# Side-chain replacements in a nanobody against a DUF3813 protein

Target, a DUF3813 domain-containing protein from Bacillaceae (possibly one domain of it): MPYTNYTKEAVQAVQRAQKWVELAQSNPAGYSESQNHLVFAQEQVANAQQAIANASEEEKKELRQAADLLRLLKQTQQSISNS

Starting nanobody: QVQLQESGGGLVQAGGSLTLSCAVSGLTFSNYVVGWFRQAPGKEREFVAAIHVLVATAYYTDSVKGRFTISRDNAKNTVFLQMNSLKPEDTAVYYCAASSSLFAAVTGSASTYKYWGQGTQVTVSS

Here is the predicted structure of the unmutated complex.
Amino acid sequence: MPYTNYTKEAVQAVQRAQKWVELAQSNPAGYSESQNHLVFAQEQVANAQQAIANASEEEKKELRQAADLLRLLKQTQQSISNS
Amino acid sequence: QVQLQESGGGLVQAGGSLTLSCAVSGLTFSNYVVGWFRQAPGKEREFVAAIHVLVATAYYTDSVKGRFTISRDNAKNTVFLQMNSLKPEDTAVYYCAASSSLFAAVTGSASTYKYWGQGTQVTVSS
Repeated sequence: MPYTNYTKEAVQAVQRAQKWVELAQSNPAGYSESQNHLVFAQEQVANAQQAIANASEEEKKELRQAADLLRLLKQTQQSISNS
Repeated sequence: QVQLQESGGGLVQAGGSLTLSCAVSGLTFSNYVVGWFRQAPGKEREFVAAIHVLVATAYYTDSVKGRFTISRDNAKNTVFLQMNSLKPEDTAVYYCAASSSLFAAVTGSASTYKYWGQGTQVTVSS
């Protein structure tokens, strides 16, 4: 791909992880799938953060929201496993 | 039947404090984000604060940071908004809202909240 939108890829990865973490809250079968998606989302957020210097202000805001959501998803998933 | 019931509104002098409560029933409390929104006459409803009940992580709009604190009591299925250093600009009807979407906590977007209380009036006199 000659042009990669790192912010968009990170947002999409976090949204996919969100789906699985929310499922895991009501169905333990979703727990291991949520772990896989969280690992991938973390990688995509890290990639986007490395490219952030050239991002628009809108993309910077989107990435901050995605990073905040990812942190909440990790906390939530950890609390499910500890209950 | 999901119900959100606000209480604790009233009239208070500028610089004063007030605590709002939101009693939540009919849902699994720990799975939800609970938020507070407010609407002044002639203005759009705006986000104030939200808490993800399970982990107690809180989010605030900039204008209330350092003055307002959101918290929850799992034994009572209740969310609280402690409002300190109140200003006349804080005068509004305050609404409690709930969402099963964790994104609602991060964005503060009213459209992501499914369940709403009836509102409680907060009036701050100068």

Numbering is sequential along each chain, not an antibody scheme. All structures and binding effects here are computed predictions, not laboratory measurements.

The site is a helical surface where the target's L69, L72 and L73 lie among polar residues. From the nanobody's CDR3, L102 rests against target E22, L72, L73 and T76, F103 meets L69, V106 covers Q65, D68 and L69, and S101 hydrogen-bonds to Q18. From CDR2, H52, L54, V55 and T57 line the target between L72 and S79. Each mutant is built on, and compared with, the best design so far, called the current lead. Replacements always refer to the nanobody.

## S30N + L102V

With S30N + L102V, computed binding goes down. S30 in CDR1 only grazes target Q25, whereas L102 has broad side-chain contacts and a backbone hydrogen bond to target E22. The mutant has no reliable placement. Valine may be too short to fill leucine's space, though the two replacements cannot be separated.

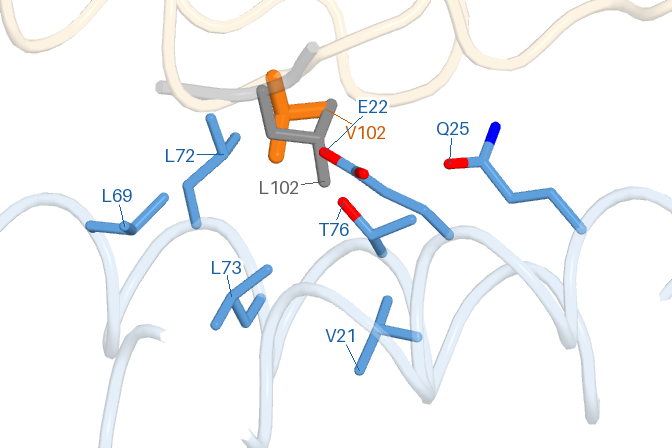
L102V overlaid on the earlier pose near target E22, L72, L73 and T76, with the old side chain gray, the new one orange and target residues blue. Each close-up shows one of several predicted models, with close polar atoms joined by dashes; the text follows the consensus of the predictions, so the two can differ.

## L54M + L102R

The modelled interaction gets much weaker with L54M + L102R, and its geometry is uncertain. Methionine replaces the CDR2 leucine beside target S79. Arginine could in principle pair with target E22, but it also brings a charge toward L72 and L73, which is a plausible cost.

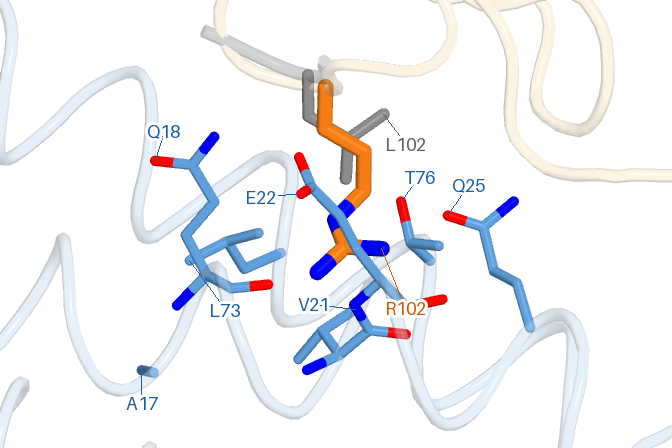
L102R superimposed on the earlier pose, among target V21, E22, L73 and T76.

## L54F + F103L

L54F + F103L leaves computed binding about level. F54 keeps the contact with target S79 and extends to I80, while L103 meets target L69 as phenylalanine did. Either both hydrophobic swaps are tolerated or their effects cancel. The starting design remains the current lead.

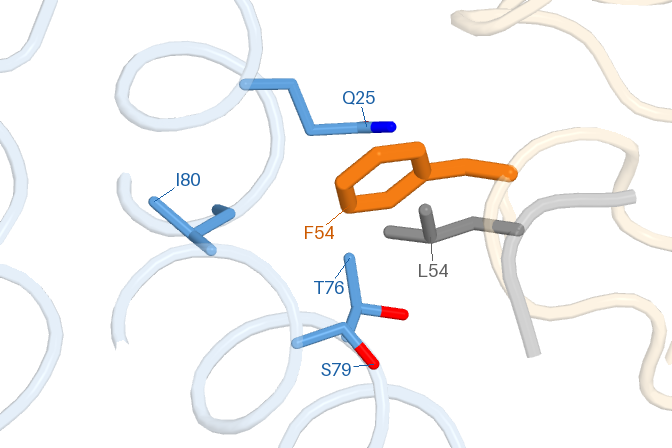
L54F beside target T76, S79 and I80.

## T107S

T107S makes the modelled interaction much stronger and becomes the current lead. Threonine and serine alike only brush target Q65, which now lies against the nanobody's F103 instead of V106. Removing a methyl group may let CDR3 settle differently, but the contacts do not explain so large a gain.

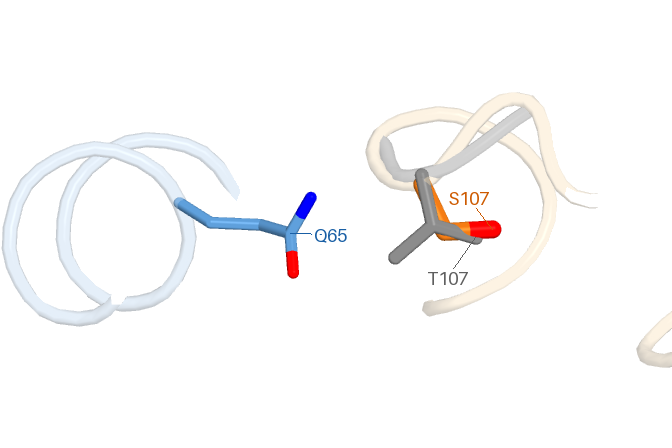
T107S next to target Q65.

## S100Q + F103S

Computed binding falls sharply for S100Q + F103S, and no dependable complex emerges. S100 has only a glancing contact with target E22, but F103 covers target Q65 and L69. A small polar serine would probably leave that leucine exposed, and the longer glutamine may add strain of its own.

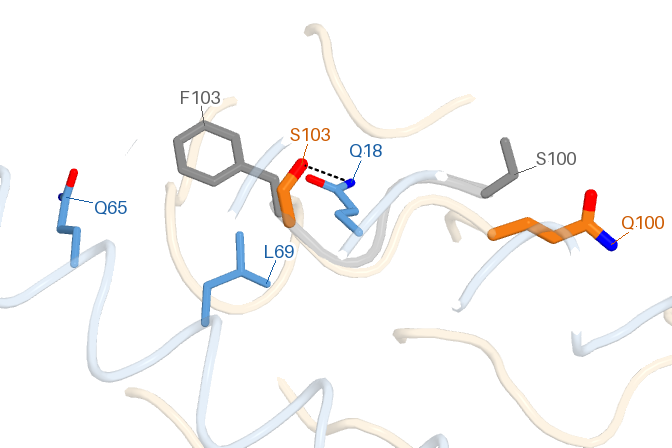
F103S and S100Q, shown with target Q18, Q65 and L69.

## S30G + F103Y

Under S30G + F103Y the modelled interaction weakens greatly, and the nanobody's position is unresolved. Tyrosine keeps the ring that lies against target Q65 and L69 but adds a hydroxyl, which is costly to bury without a partner. Glycine could also loosen CDR1, so the cause stays open.

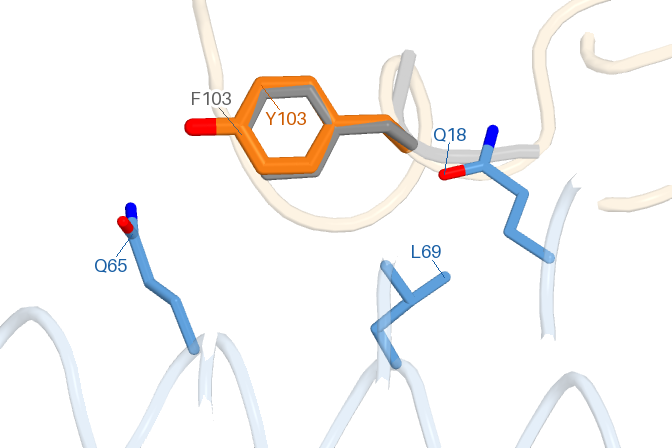
F103Y near target Q18, Q65 and L69.

## N31V + S100N

N31V + S100N sends computed binding far down. In CDR1, N31 hydrogen-bonds to target Q25; valine bonds to it through the backbone and rests against both Q25 and T76. N100 remains as marginal to target E22 as serine was. These contacts do not account for the loss, and they show that touching more of the target need not help.

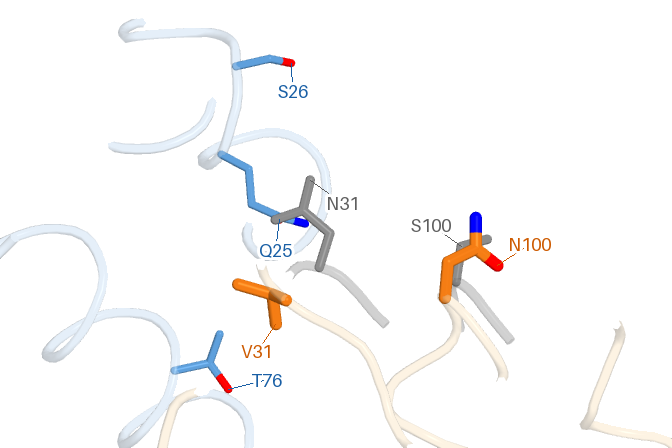
N31V and S100N with target Q25, S26 and T76.

## H52S + S101Y

For H52S + S101Y, the modelled interaction is far weaker. S52 still reaches target L72 but lacks the hydrogen bond that histidine makes to T76 in the current lead. Y101 gives up serine's bond to target Q18 and merely skims Q18 and E22. The nanobody's T57 also slips off target L72. A bulky ring seems a poor substitute for the compact hydroxyl at 101, although both replacements may contribute.

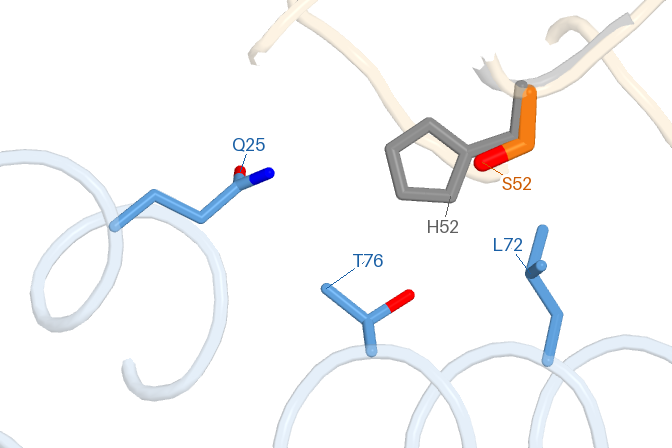
H52S facing target Q25, L72 and T76.

## S30R + F103L

Computed binding goes up with S30R + F103L, and both are carried into the current lead. L103 preserves the contacts with target Q65 and L69, so an aromatic ring is not required there. R30 has no lasting contact with the target, but its neighbour N31 now leans against target Q25. F103L gave no net gain alongside L54F, so arginine may help indirectly; neither replacement is tested alone.

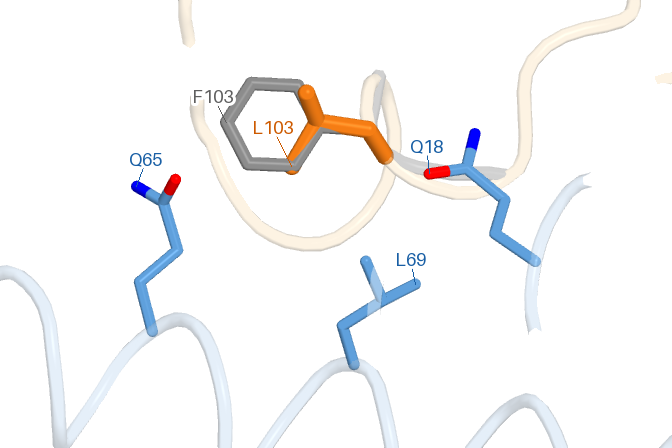
F103L with target Q18, Q65 and L69.

## R30S + H52Y

R30S + H52Y weakens the modelled interaction greatly. Neither residue at position 30 holds on to the target. Y52 stays against target L72 and T76, but hydrogen-bonds to Q25 where histidine bonds to T76. The larger ring may fit poorly, though the return to serine confounds that reading.

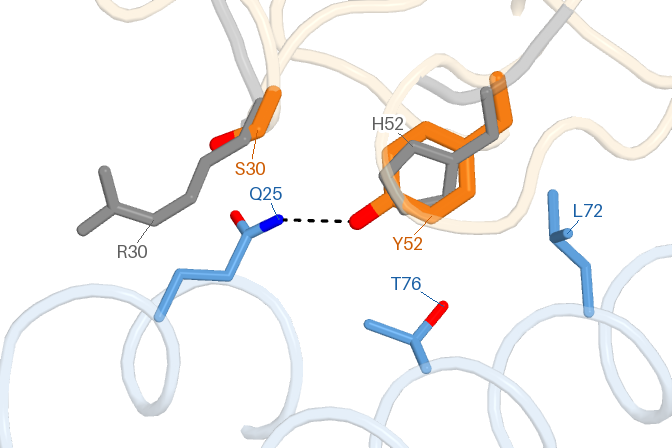
H52Y and R30S, drawn with target Q25, L72 and T76.

## H52Y

With H52Y alone, computed binding drops steeply. Tyrosine keeps the contact and hydrogen bond with target T76 but leaves L72. The nanobody's N31 gains a bond to target Q25 and L54 reaches T76, yet in CDR3, L102 loses side-chain contact with target E22 and T76, and L103 loses Q65. The extra bulk appears to disturb the neighbouring loop's fit.

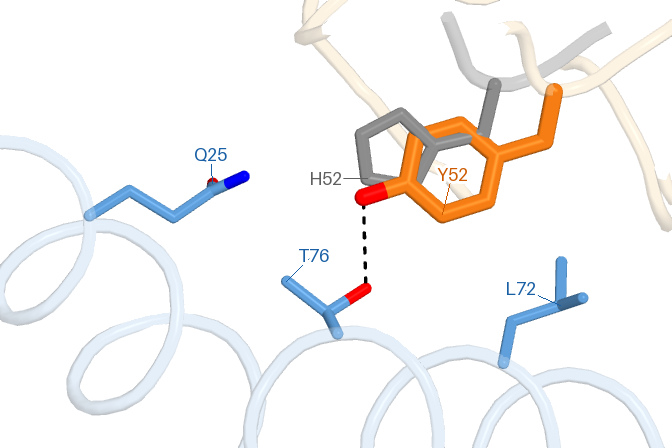
H52Y amid target Q25, L72 and T76.

## S101G + S107T

The pair S101G + S107T makes the modelled interaction much weaker, with no trustworthy binding mode. Glycine removes the hydroxyl available to target Q18 and makes CDR3 more flexible. Threonine near target Q65 undoes an earlier large gain, so that reversal alone might explain the result.

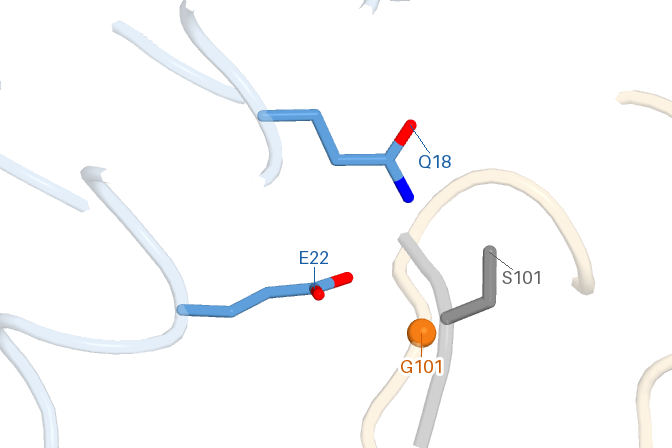
S101G beside target Q18 and E22.

## T57V + V106G

T57V + V106G brings a large fall in computed binding and leaves the orientation in doubt. T57 both touches target L72 and hydrogen-bonds to Q75; valine has a similar shape but no hydroxyl. Glycine strips away the side chain covering target D68 and L69. Either loss could matter.

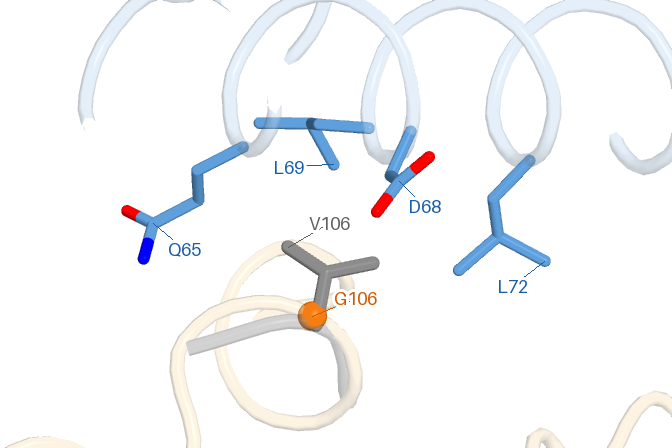
V106G placed on the earlier pose, with target Q65, D68, L69 and L72.

## H52Y + S107T

Combining H52Y + S107T leaves the modelled interaction far weaker. Y52 retains only a hydrogen bond to target T76, and T107 stays at the fringe of Q65. The nanobody's L54, Y59 and L102 pick up target T76, R71 and L69, respectively. However, its S101 and L102 lose their hydrogen bonds to target Q18 and E22, and N31 no longer leans on Q25. Tyrosine at 52 again coincides with a shifted CDR3.

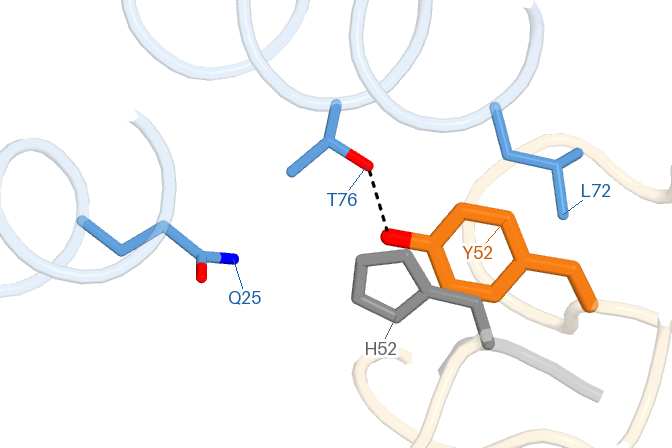
H52Y in the company of target Q25, L72 and T76.

## T57F + V106M

Computed binding goes down markedly with T57F + V106M, and the complex is poorly defined. Phenylalanine cannot supply threonine's side-chain bond to target Q75, and methionine is longer than the valine fitted against target D68 and L69. Crowding at either position is possible.

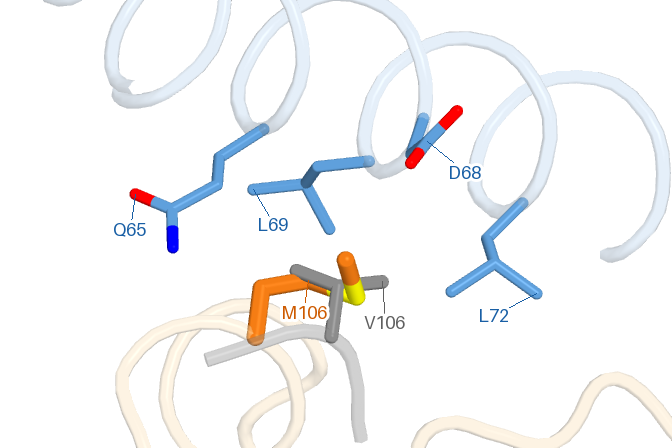
V106M near target Q65, D68, L69 and L72.

## N31R + L54Y

After N31R + L54Y, the modelled interaction gets substantially weaker. Arginine trades asparagine's close contact with target Q25 for a faint touch on Q25 and S26. Y54 still meets target S79, but the nanobody's H52 loses its bond to target T76, and T57 parts from L72. The larger side chains may displace CDR2.

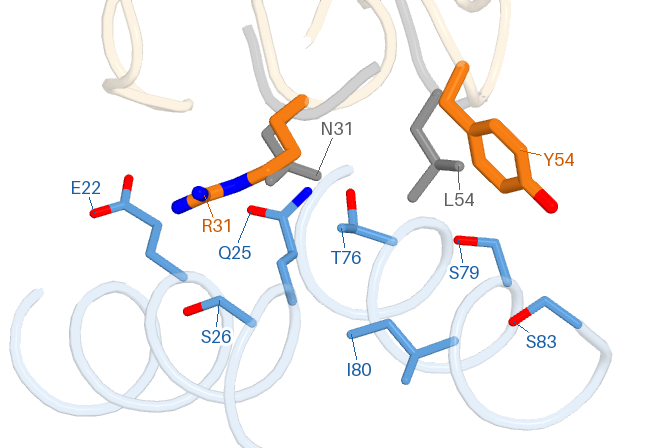
L54Y and N31R with target Q25, S26, S79 and I80.

## N31L + T57H

N31L + T57H lowers computed binding by a wide margin, and no convincing arrangement is found. Leucine resembles asparagine in size but offers no polar group to target Q25. Histidine can form hydrogen bonds, though its ring may not fit threonine's place between target L72 and Q75.

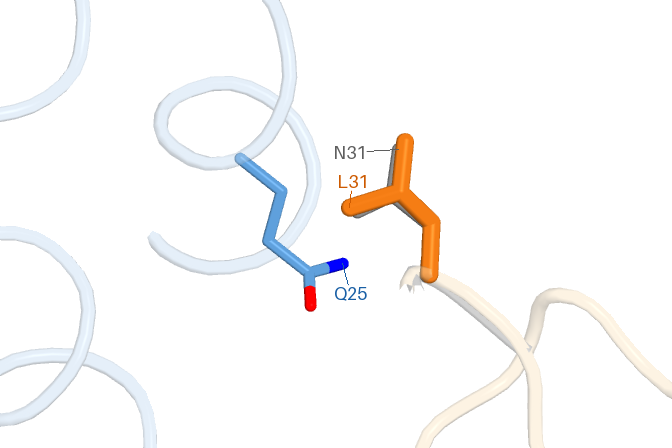
N31L mapped onto the earlier pose, next to target Q25.

## H52A + V55T

H52A + V55T strengthens the modelled interaction, and both replacements are kept. A52 retains target L72 while giving up T76, so histidine's hydrogen bond is dispensable here. V55 only skirts target L72, Q75, T76 and S79 in the current lead, whereas T55 settles against Q75. Less bulk at 52 and a more polar neighbour for the glutamine may seat CDR2 better. Neither is isolated, and the earlier H52S + S101Y result cautions that a small residue at 52 guarantees nothing.

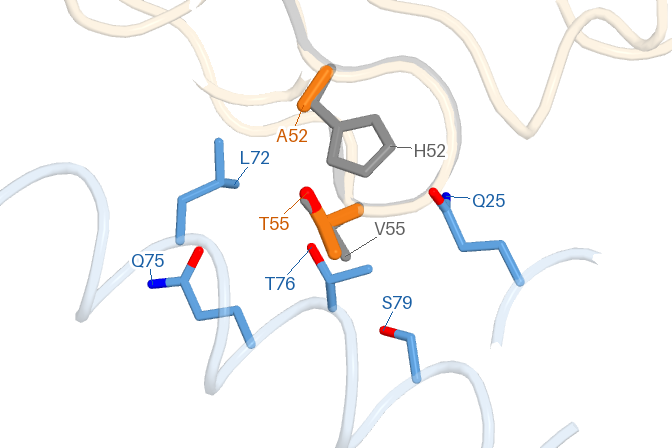
V55T and H52A with target L72, Q75, T76 and S79.

## What this target wants from a binder

The best design overall carries S30R + H52A + V55T + F103L + T107S. Its predicted binding is far stronger than the start's, and its interface is modelled with confidence.

Final nanobody: QVQLQESGGGLVQAGGSLTLSCAVSGLTFRNYVVGWFRQAPGKEREFVAAIAVLTATAYYTDSVKGRFTISRDNAKNTVFLQMNSLKPEDTAVYYCAASSSLLAAVSGSASTYKYWGQGTQVTVSS

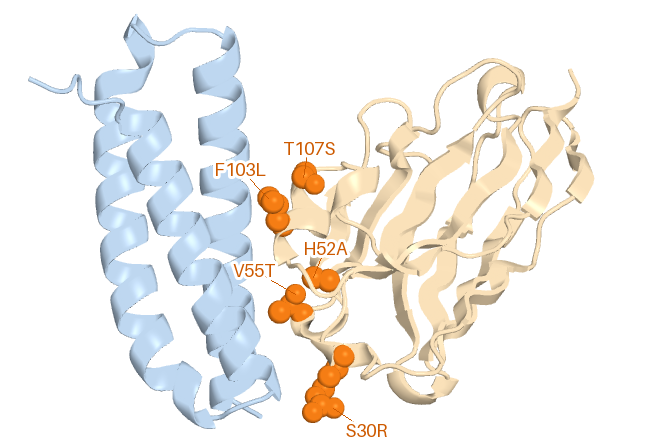
The whole final complex, with the target pale blue, the nanobody pale orange and side chains that differ from the start as orange spheres.

The predictions favor a hydrophobic CDR3 surface over the target's leucines. Nanobody L102 spans target E22, L72, L73 and T76 and bonds to E22 through its backbone. Leucine or phenylalanine at 103 covers target Q65 and L69, and V106 covers D68 and L69. Small serines flank this surface: S101 hydrogen-bonds to target Q18, and S107 gives the only gain traced to a single replacement.

In CDR2, the predictions favor alanine at 52, against target L72, paired with threonine at 55, against Q75. Nanobody T57 combines a nonpolar contact to target L72 with a hydrogen bond to Q75, while Y59 also meets L72 and L54 meets S79. In CDR1, the preferred combination is R30 with N31, although arginine's role is unexplained.

The clearest things to avoid are tyrosine at 52 and threonine at 107. Computed binding also goes down in every mutant that alters N31, T57, S100, S101, L102 or V106, or puts a hydroxyl at 103. Those replacements all come in pairs, so they are grounds for caution rather than verdicts on single residues.